# Fitting a nanobody to a KTSC domain-containing protein

A phenylalanine projects from a helix of the target, a KTSC domain-containing protein from Pontibacillus, offering an aromatic ring for a nanobody to enclose.

Target sequence: MVQTTQFDQRKWNLKTFDKIGYDHDEKRLYIFYLNGSIVEFSNIEEGMVFQFIVSINKESFVKDTFYRYFLNRVIYKEASLSC

Starting nanobody: QVQLVESGGGLVQAGDSLRLSCAASGRTLSDLAVAWFRQAPGKEREFVAAIIWSTGTTYYADSVRGRFTISKDNAKNTVNLRMNSLKSEDTAIYYCAAFPFLASSPGRVLRDEWYWGQGTQVTVSS

Structure prediction before any mutation:
């Protein structure tokens, strides 16, 4: 089951996302981007999610830790349906 | 909302032990982590240790792992930090904080609200 946390963008100086989801049983982290995209990261332990939640520079944490060391894929991308 | 009051700080010598307490009041802590942070003069605040209230799961900064132990007391609504083998580098103001960590109920979204205590000074002399 996916558990979620919504961040205050001003508090954390967030520009690209403001919400994460975590599936403890599957060890999958989801980042909900403001542009509507959802990216899944695999093999994420709860302790890593905790380190992320307490980190000062969350944008850098995503780039330098999640993307660098963990398998990831776009699982949803919002597209223009009006042509 | 949540009020946090730290106690137990003081002046000790290197190698000594000290126990900090954080008393919480107000709303339920069930969706929150309760953590200790510290800030030395001229440095940024850094994470020390945390406990997830609902599960009892604990996390430690590498610099304190093996020396510090965090625990909770549900009946007293308190979180304790036992600090062993203290070093001069542990000198700081220690802050208790409560903040959202992963919702306990499916579909619930936690708001990003952090609560801080006033801080308690720990000074470790050589």
């Amino acid at each position: 089951m996916v558990q979620t946390t919504q961040f205050d963008q001003r508090k954390w100086n967030l520009k690209t996302f403001d919400k994460i989801g975590y599936d403890h049983d599957e060890k999958r982290l989801y980042i909900f981007y403001l542009n509507g995209s959802i990216v899944e990261f695999s093999n994420i332990e709860e302790g890593m999610v905790f380190q992320f939640i307490v980190s000062i520079n969350k944008e850098s944490f995503v780039k330098d830790t999640f993307y660098r060391y963990f398998l990831n894929r776009v699982i949803y991308k919002e597209a223009s349906l009006s042509c | 909302q949540v009020q946090l009051v730290e106690s137990g700080g003081g002046l000790v010598q290197a190698g000594d032990s000290l126990r900090l307490s954080c008393a919480a009041s107000g709303r339920t802590l069930s969706d929150l982590a309760v953590a200790w942070f510290r800030q030395a003069p001229g440095k940024e605040r850094e994470f020390v240790a945390a406990i997830i209230w609902s599960t009892g799961t604990t996390y430690y900064a590498d610099s304190v792992r093996g020396r510090f132990t965090i625990s909770k007391d549900n009946a007293k609504n308190t979180v304790n930090l036992r600090m062993n083998s203290l070093k001069s580098e542990d000198t700081a103001i220690y802050y208790c904080a409560a903040f959202p960590f992963l919702a306990s109920s499916p579909g619930r979204v936690l708001r990003d609200e952090w609560y801080w205590g006033q801080g308690t000074q720990v000074t470790v002399s050589s």

Numbering runs sequentially along each chain, without an antibody scheme. That phenylalanine is target F50, initially surrounded by binder F47 in the framework, A50, I52 and Y59 in the CDR2 loop, and F99 and F101 in the CDR3 loop. All structures and binding changes here are computed, not measured. Each design makes substitutions in the parent sequence, the best binder so far.

## Design 1: I52->K, V109->P, W114->F

Binder I52 rests against target F50. In CDR3, V109 grazes target T4 and Q6, while W114 covers target K11, W12 and V54.

The predicted affinity trails that of the parent sequence. No reliable pose emerges, so the cause is uncertain, though proline removes a backbone hydrogen-bond donor and may constrain the loop.

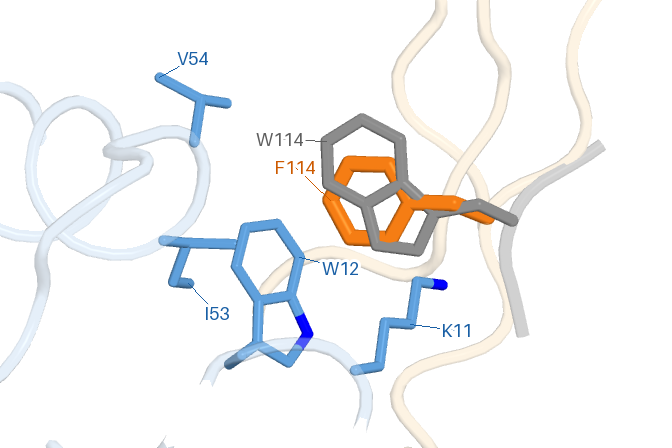
W114->F beside target K11, W12, I53 and V54, with the old side chain gray, the new one orange and target residues blue. Only one of the repeated predictions is pictured each time, with dashes for its possible hydrogen bonds; a bond that most other predictions lack is treated as absent in the text.

## Design 2: Y59->H, R111->P

Binder Y59 hydrogen-bonds to target E46 and lies against G47 and F50. R111, in CDR3, only brushes target Q6.

This mutant looks like an improvement in the model and becomes the parent sequence. H59 packs against target E46 and F50, while P111 makes no lasting contact. CDR3 loses backbone bonds at binder A103 and L110 to target Q3 and Q6, but gains others, from L102 to target T5 and from A103 to target T4. Proline may favor this arrangement, although either substitution could be responsible.

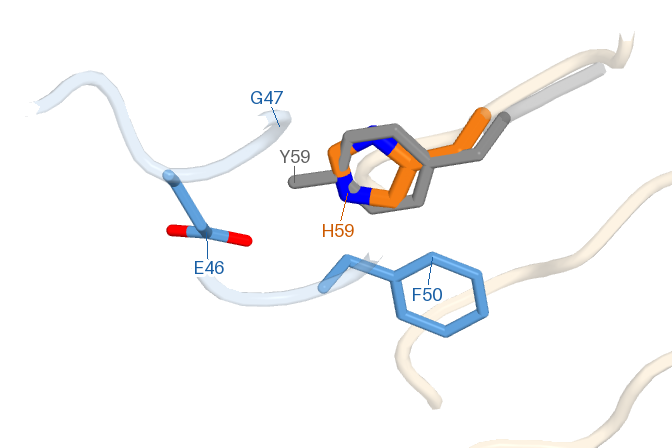
Y59->H beside target E46, G47 and F50.

## Design 3: R108->I, V109->I

Binder R108 has no persistent partner, and V109 just reaches target Q6.

Following these substitutions, the predicted complex is much less stable, with no dependable pose. The sparse original contacts do not explain the loss.

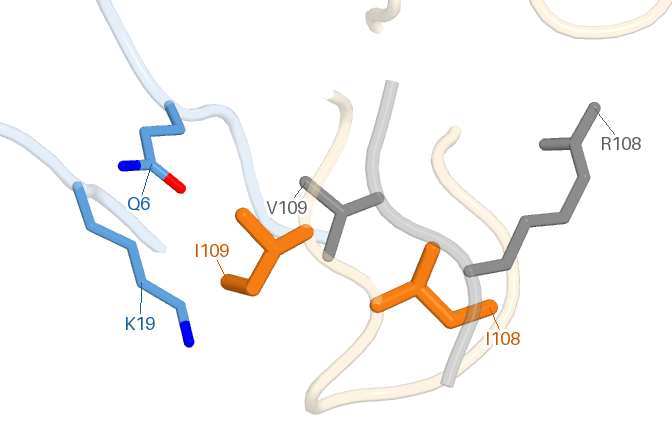
R108->I and V109->I with target Q6 and K19.

## Design 4: F101->L, L102->I, S104->P

Binder F101 covers target E46, V49, F50 and I53. L102 nestles among target Q3, Y22, V49 and I53, its backbone bonding to Q3 and T5. S104 touches and hydrogen-bonds to target T4.

Owing to these substitutions, the modelled complex weakens sharply, and its pose is unresolved. Losing a ring while adding a branched residue and a proline may disturb both packing and backbone pairing.

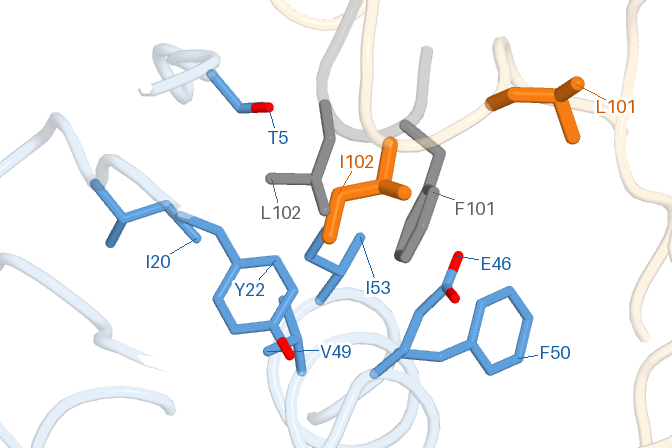
F101->L and L102->I among target Y22, E46, V49, F50 and I53.

## Design 5: I52->K, F101->Y, A103->G

Binder I52 touches target F50, F101 lies along the same helix, and A103 pairs its backbone with target T4.

According to the prediction, this variant binds worse than the parent sequence. K52 hydrogen-bonds to target Q3, and G103 keeps the T4 pairing. Y101 bonds to target E46 but leaves V49. The new polar contacts may not repay the packing lost at target F50 and V49.

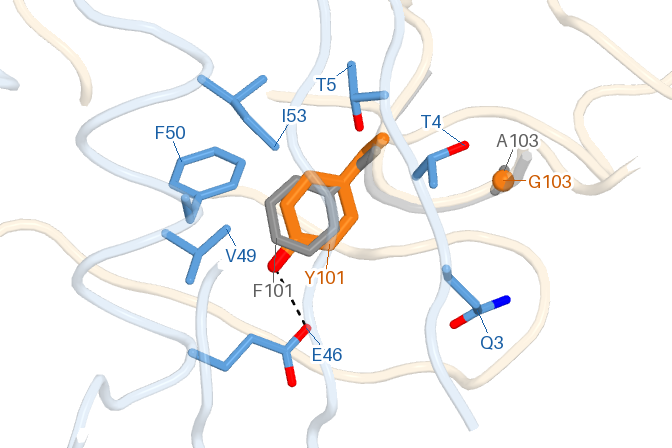
F101->Y and A103->G near target T4, E46, V49, F50 and I53.

## Design 6: A50->V, L102->I, L110->R

Binder A50 sits against target F50, L102 bridges the target's first strand and its helix, and L110 skims target Q6.

The computed affinity falls far short of the parent sequence's, and no pose is trustworthy. Valine may crowd target F50, or isoleucine may fit poorly at binder position 102.

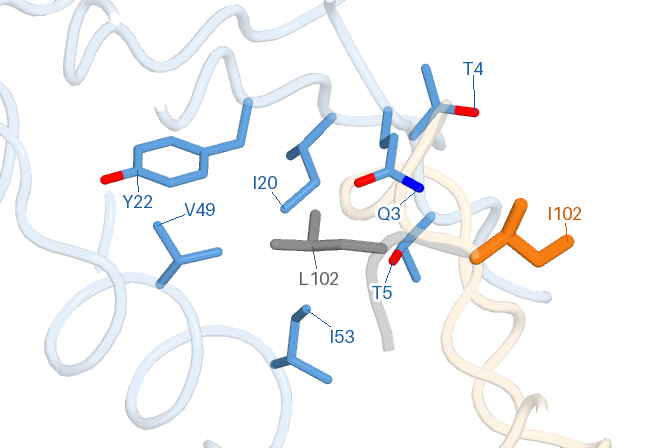
L102->I near target Q3, T5, Y22 and V49, with the variant laid onto the earlier pose.

## Design 7: R108->I, L110->S

Binder R108 lacks a regular contact, and L110 meets target Q6 only lightly.

In the model, this mutant looks like a large step backward, with no settled pose. The contacts offer no explanation, though R108->I also features in design 3.

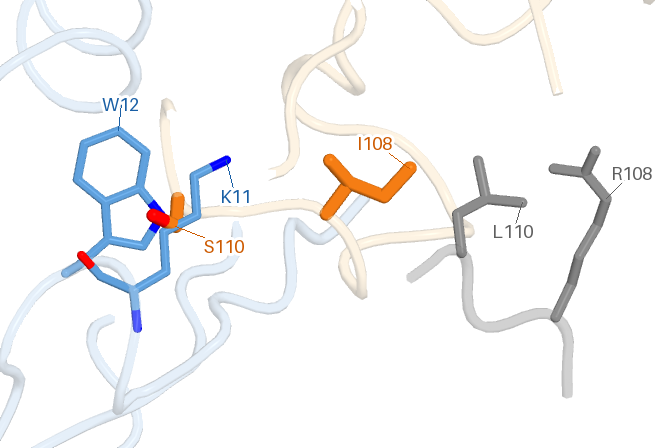
R108->I and L110->S with target K11 and W12, the variant laid onto the earlier pose.

## Design 8: D112->T, W114->R

In CDR3, binder D112 forms a salt bridge with target K11, hydrogen-bonds to W12 and the D8 backbone, and touches F7. W114 lies over target K11, W12 and V54.

After these substitutions, the computed complex is far less stable and has no credible pose. Removing a negative charge and adding a positive one beside target K11 probably turns attraction into repulsion.

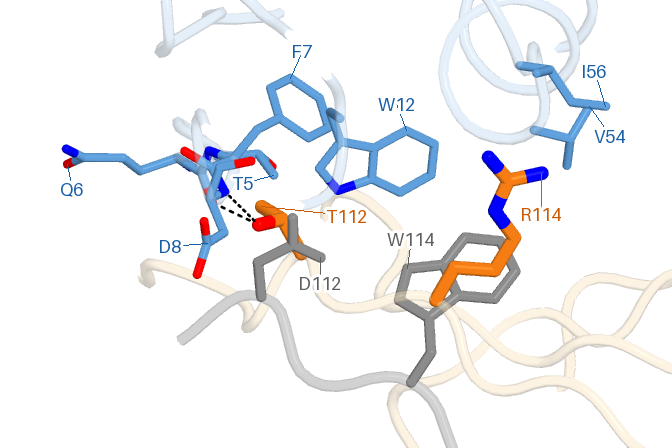
D112->T and W114->R near target F7, D8, W12 and V54.

## Design 9: F99->Q, L102->I

Binder F99 covers target F50, I53 and V54, while L102 reaches target Y22 and V49.

With this pair, the predicted complex weakens greatly and cannot be placed reliably. Polar glutamine is probably a poor cover for the hydrophobic helix face, but the accompanying L102->I prevents a separate verdict.

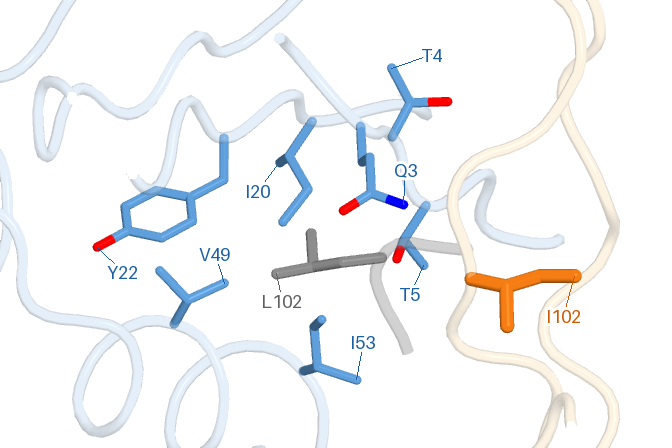
L102->I near target Y22, V49 and I53, with the variant laid onto the earlier pose.

## Design 10: F99->W, S104->Y

Binder F99 rests on target F50, I53 and V54, and S104 bonds through its backbone to target T4.

The variant is predicted to bind much worse than the parent sequence. W99 retains those helix contacts, but the pose moves. Y104 gives up target T4 and merely grazes M1 and Q3, while binder F101 loses target E46 and V49. The added bulk may push the loop out of place.

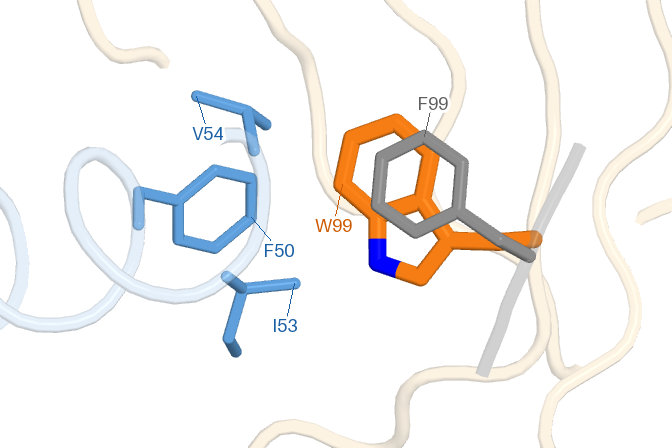
F99->W against target F50, I53 and V54.

## Design 11: I52->K, F99->Y, F101->Y

Binder I52, F99 and F101 all touch target F50, with the two rings extending along its helix.

The predicted affinity exceeds that of the parent sequence, which this design replaces. Y101 hydrogen-bonds to target E46 while keeping E46, V49, F50 and I53 covered. Y99 packs on target I53 and V54, and K52 makes only glancing contacts. Tyrosine plausibly suits a hydrophobic patch with a polar rim. Design 5 shares I52->K and F101->Y, so the different outcome points to adding F99->Y, retaining A103, or both.

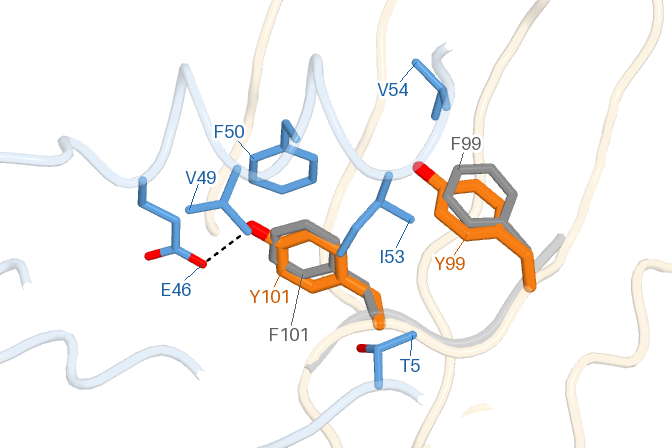
F99->Y and F101->Y along target E46, V49, F50, I53 and V54.

## Design 12: A50->Y, L102->I, S104->N

Binder A50 touches target F50, and S104 touches target T4. L102 packs against target Q3, Y22 and V49, with backbone bonds to Q3 and T5.

The model shows a major step backward, without a convincing pose. Tyrosine may be too large at binder position 50. L102->I again accompanies a heavy loss, suggesting that branching next to the backbone fits badly here, though it is never tested alone.

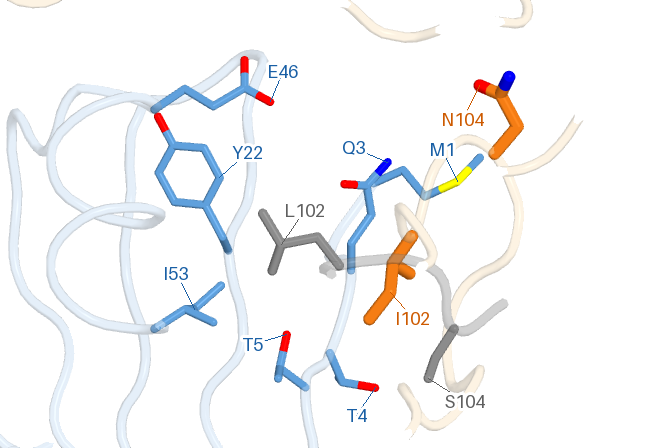
L102->I and S104->N near target Q3, T4, T5 and Y22.

## Design 13: Y101->F, R108->S, W114->F

Binder Y101 bonds to target E46, R108 has no stable partner, and W114 covers target K11, W12 and V54.

Following these substitutions, the modelled complex is much less stable and its pose is uncertain. Phenylalanine cannot make the E46 bond, but earlier parents manage with F101, so the other substitutions may contribute.

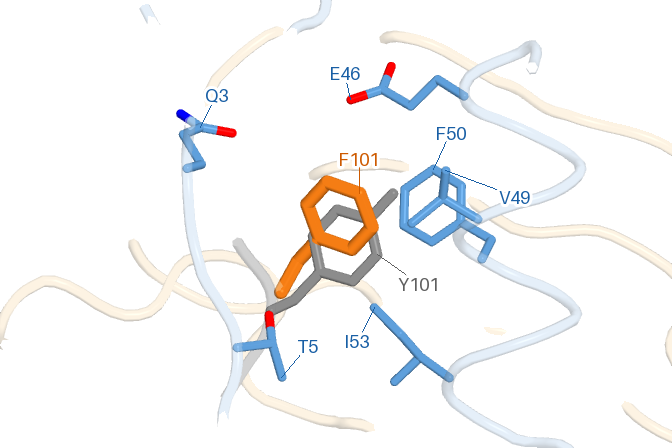
Y101->F beside target E46, V49, F50 and I53.

## Design 14: A103->G, L110->S, W114->I

Binder A103 lightly touches target Q3 and T4, L110 brushes target Q6, and W114 spans target K11, W12 and V54.

Owing to these substitutions, the predicted complex strengthens, giving a new parent sequence with a shifted pose. G103 pairs its backbone with target T4, S110 skims target D8, K11 and W12, and I114 packs against target W12 and V54. Smaller side chains may let CDR3 settle differently. A103->G and L110->S both appear in earlier losses, so their value may depend on context, and W114->I is not isolated either.

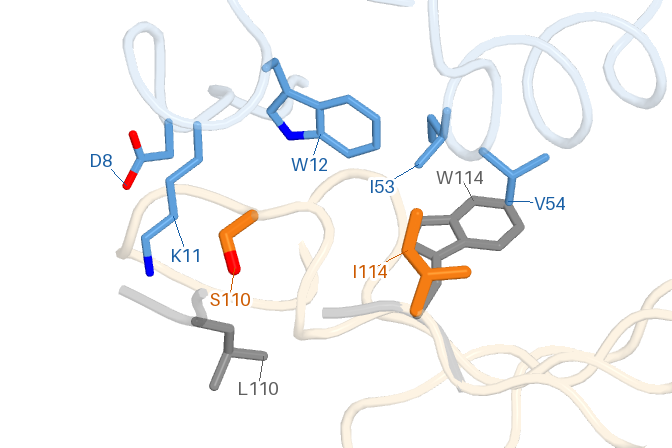
L110->S and W114->I near target D8, K11, W12 and V54, with the old binder laid onto the new pose.

## Design 15: Y99->F, S110->L, P111->R

Binder Y99 now hydrogen-bonds to the backbone of target F50 and covers F50, I53 and V54. S110 grazes the region around target K11 and W12, and P111 packs against both.

According to the prediction, these reversions bind far worse than the parent sequence. L110 gains contacts with target T5, Q6, F7 and I53, but R111 finds no steady partner. F99 loses the hydrogen bond and target I53, and binder Y101 loses target E46 and V49. The gains at position 110 apparently cannot offset the looser hold on the helix.

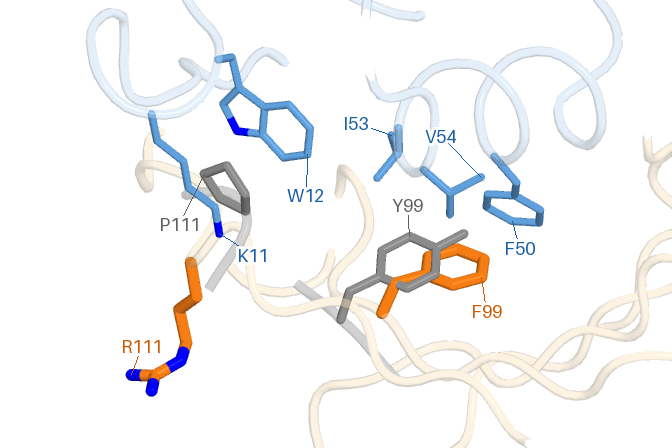
Y99->F and P111->R near target K11, W12, F50, I53 and V54.

## Design 16: T57->S, R108->I, V109->I

Binder T57, in CDR2, has no lasting contact. R108 now lies along target Q6, F7 and D8, bonding to the F7 backbone and forming a salt bridge with D18. The V109 backbone bonds to target Q6, D8 and W12.

The expected affinity is far below that of the parent sequence. S57 stays uninvolved, and I109 keeps the backbone bonds. I108 still touches target F7 and D8 but cannot make arginine's polar contacts, a likely cost. Binder G103 also loses target T4.

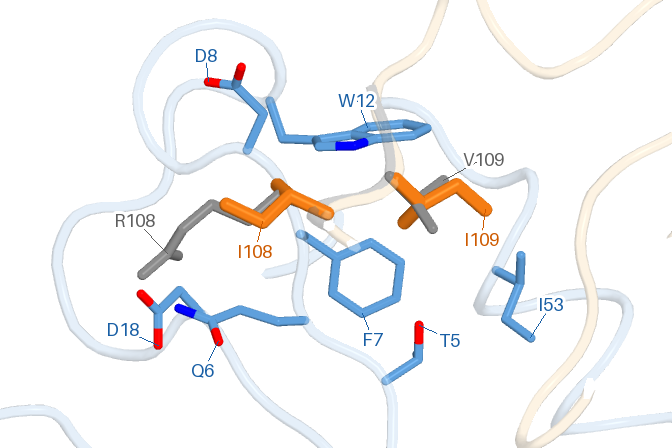
R108->I and V109->I near target Q6, F7, D8, W12 and D18.

## Design 17: Y101->E, V109->I

Binder Y101 covers the target helix and bonds to E46, while V109 pairs with the backbone of target Q6 and D8.

This mutant looks like a substantial setback in the model. I109 keeps its bonds and adds packing on target T5 and F7, but E101 has no consistent contact, and binder Y99 loses its bond to target F50. Glutamate probably suffers both from lacking a ring and from repulsion by target E46.

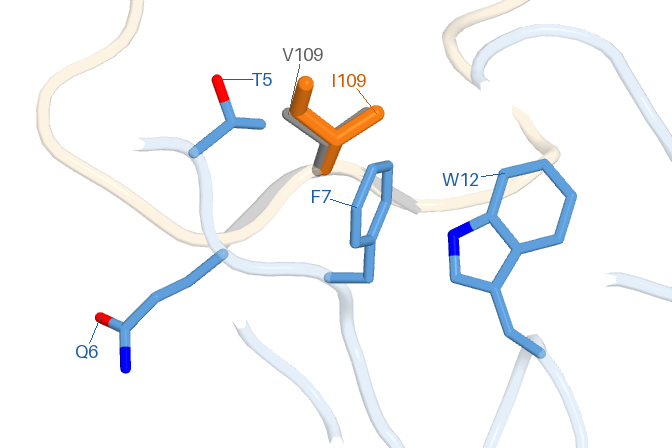
V109->I beside target T5, Q6, F7 and W12.

## Design 18: R108->I, V109->I

Binder R108 holds target F7 and D18, and the V109 backbone holds target Q6, D8 and W12.

Following this pair, the predicted complex is far less stable. I108 has no regular contact, and I109 is left with a backbone bond to target T5. The loss in design 16 therefore does not require T57->S. The missing arginine is a plausible cause, though V109->I also appears only in losing designs.

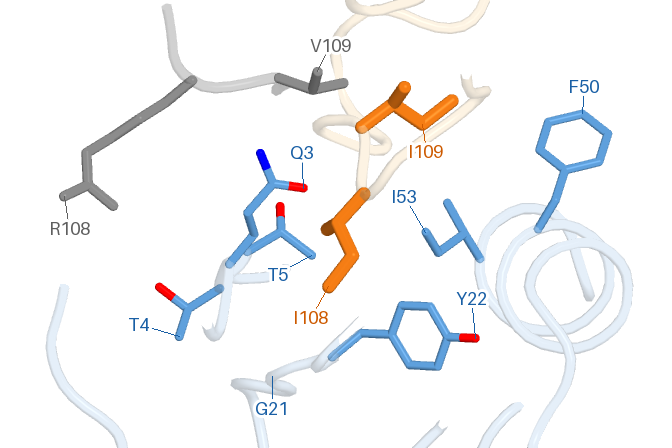
R108->I and V109->I near target Q3, T4, T5 and Y22, with the old binder laid onto the new pose.

## What this target wants from a binder

Design 14 is the best overall, with a confidently modelled interface and far better predicted binding than the starting nanobody. It carries I52->K, Y59->H, F99->Y, F101->Y, A103->G, L110->S, R111->P and W114->I.

Final sequence: QVQLVESGGGLVQAGDSLRLSCAASGRTLSDLAVAWFRQAPGKEREFVAAIKWSTGTTHYADSVRGRFTISKDNAKNTVNLRMNSLKSEDTAIYYCAAYPYLGSSPGRVSPDEIYWGQGTQVTVSS

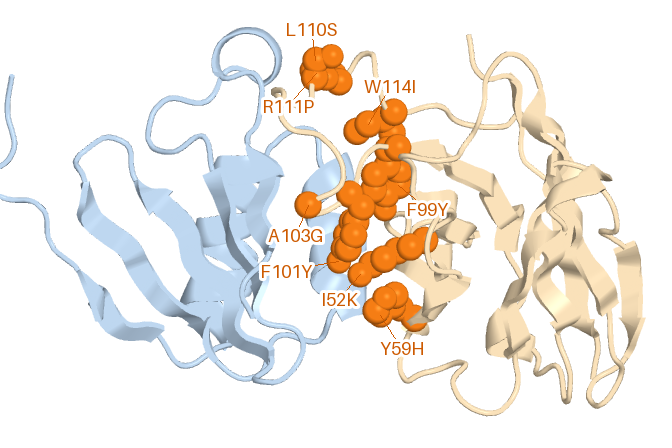
The final complex, with the target pale blue, the binder pale orange and side chains that differ from the start as orange spheres.

The predictions favor aromatic cover for target V49, F50, I53 and V54, with polar groups at its edge. Binder Y99 and Y101 supply both, helped around target F50 by F47 and a small A50. Target E46 accepts hydrogen bonds from binder H59 and Y101 and a salt bridge from K52.

They also favor a CDR3 that follows the target's backbone, with G103 pairing with target T4 and V109 with target Q6 and D8. Binder L102 fits against target I20, Y22 and V49, while compact, nonpolar P111 and I114 meet target W12. Opposite charges complete the interface, with binder R108 at target D18 and D112 at target K11.

Although no substitution is tested alone, the predictions argue against extra bulk at binder positions 50 and 104, isoleucine at 102 or 109, and replacing R108. They likewise disfavor losing the rings at 99 and 101, placing an acid beside target E46, or trading negative charge for positive beside target K11.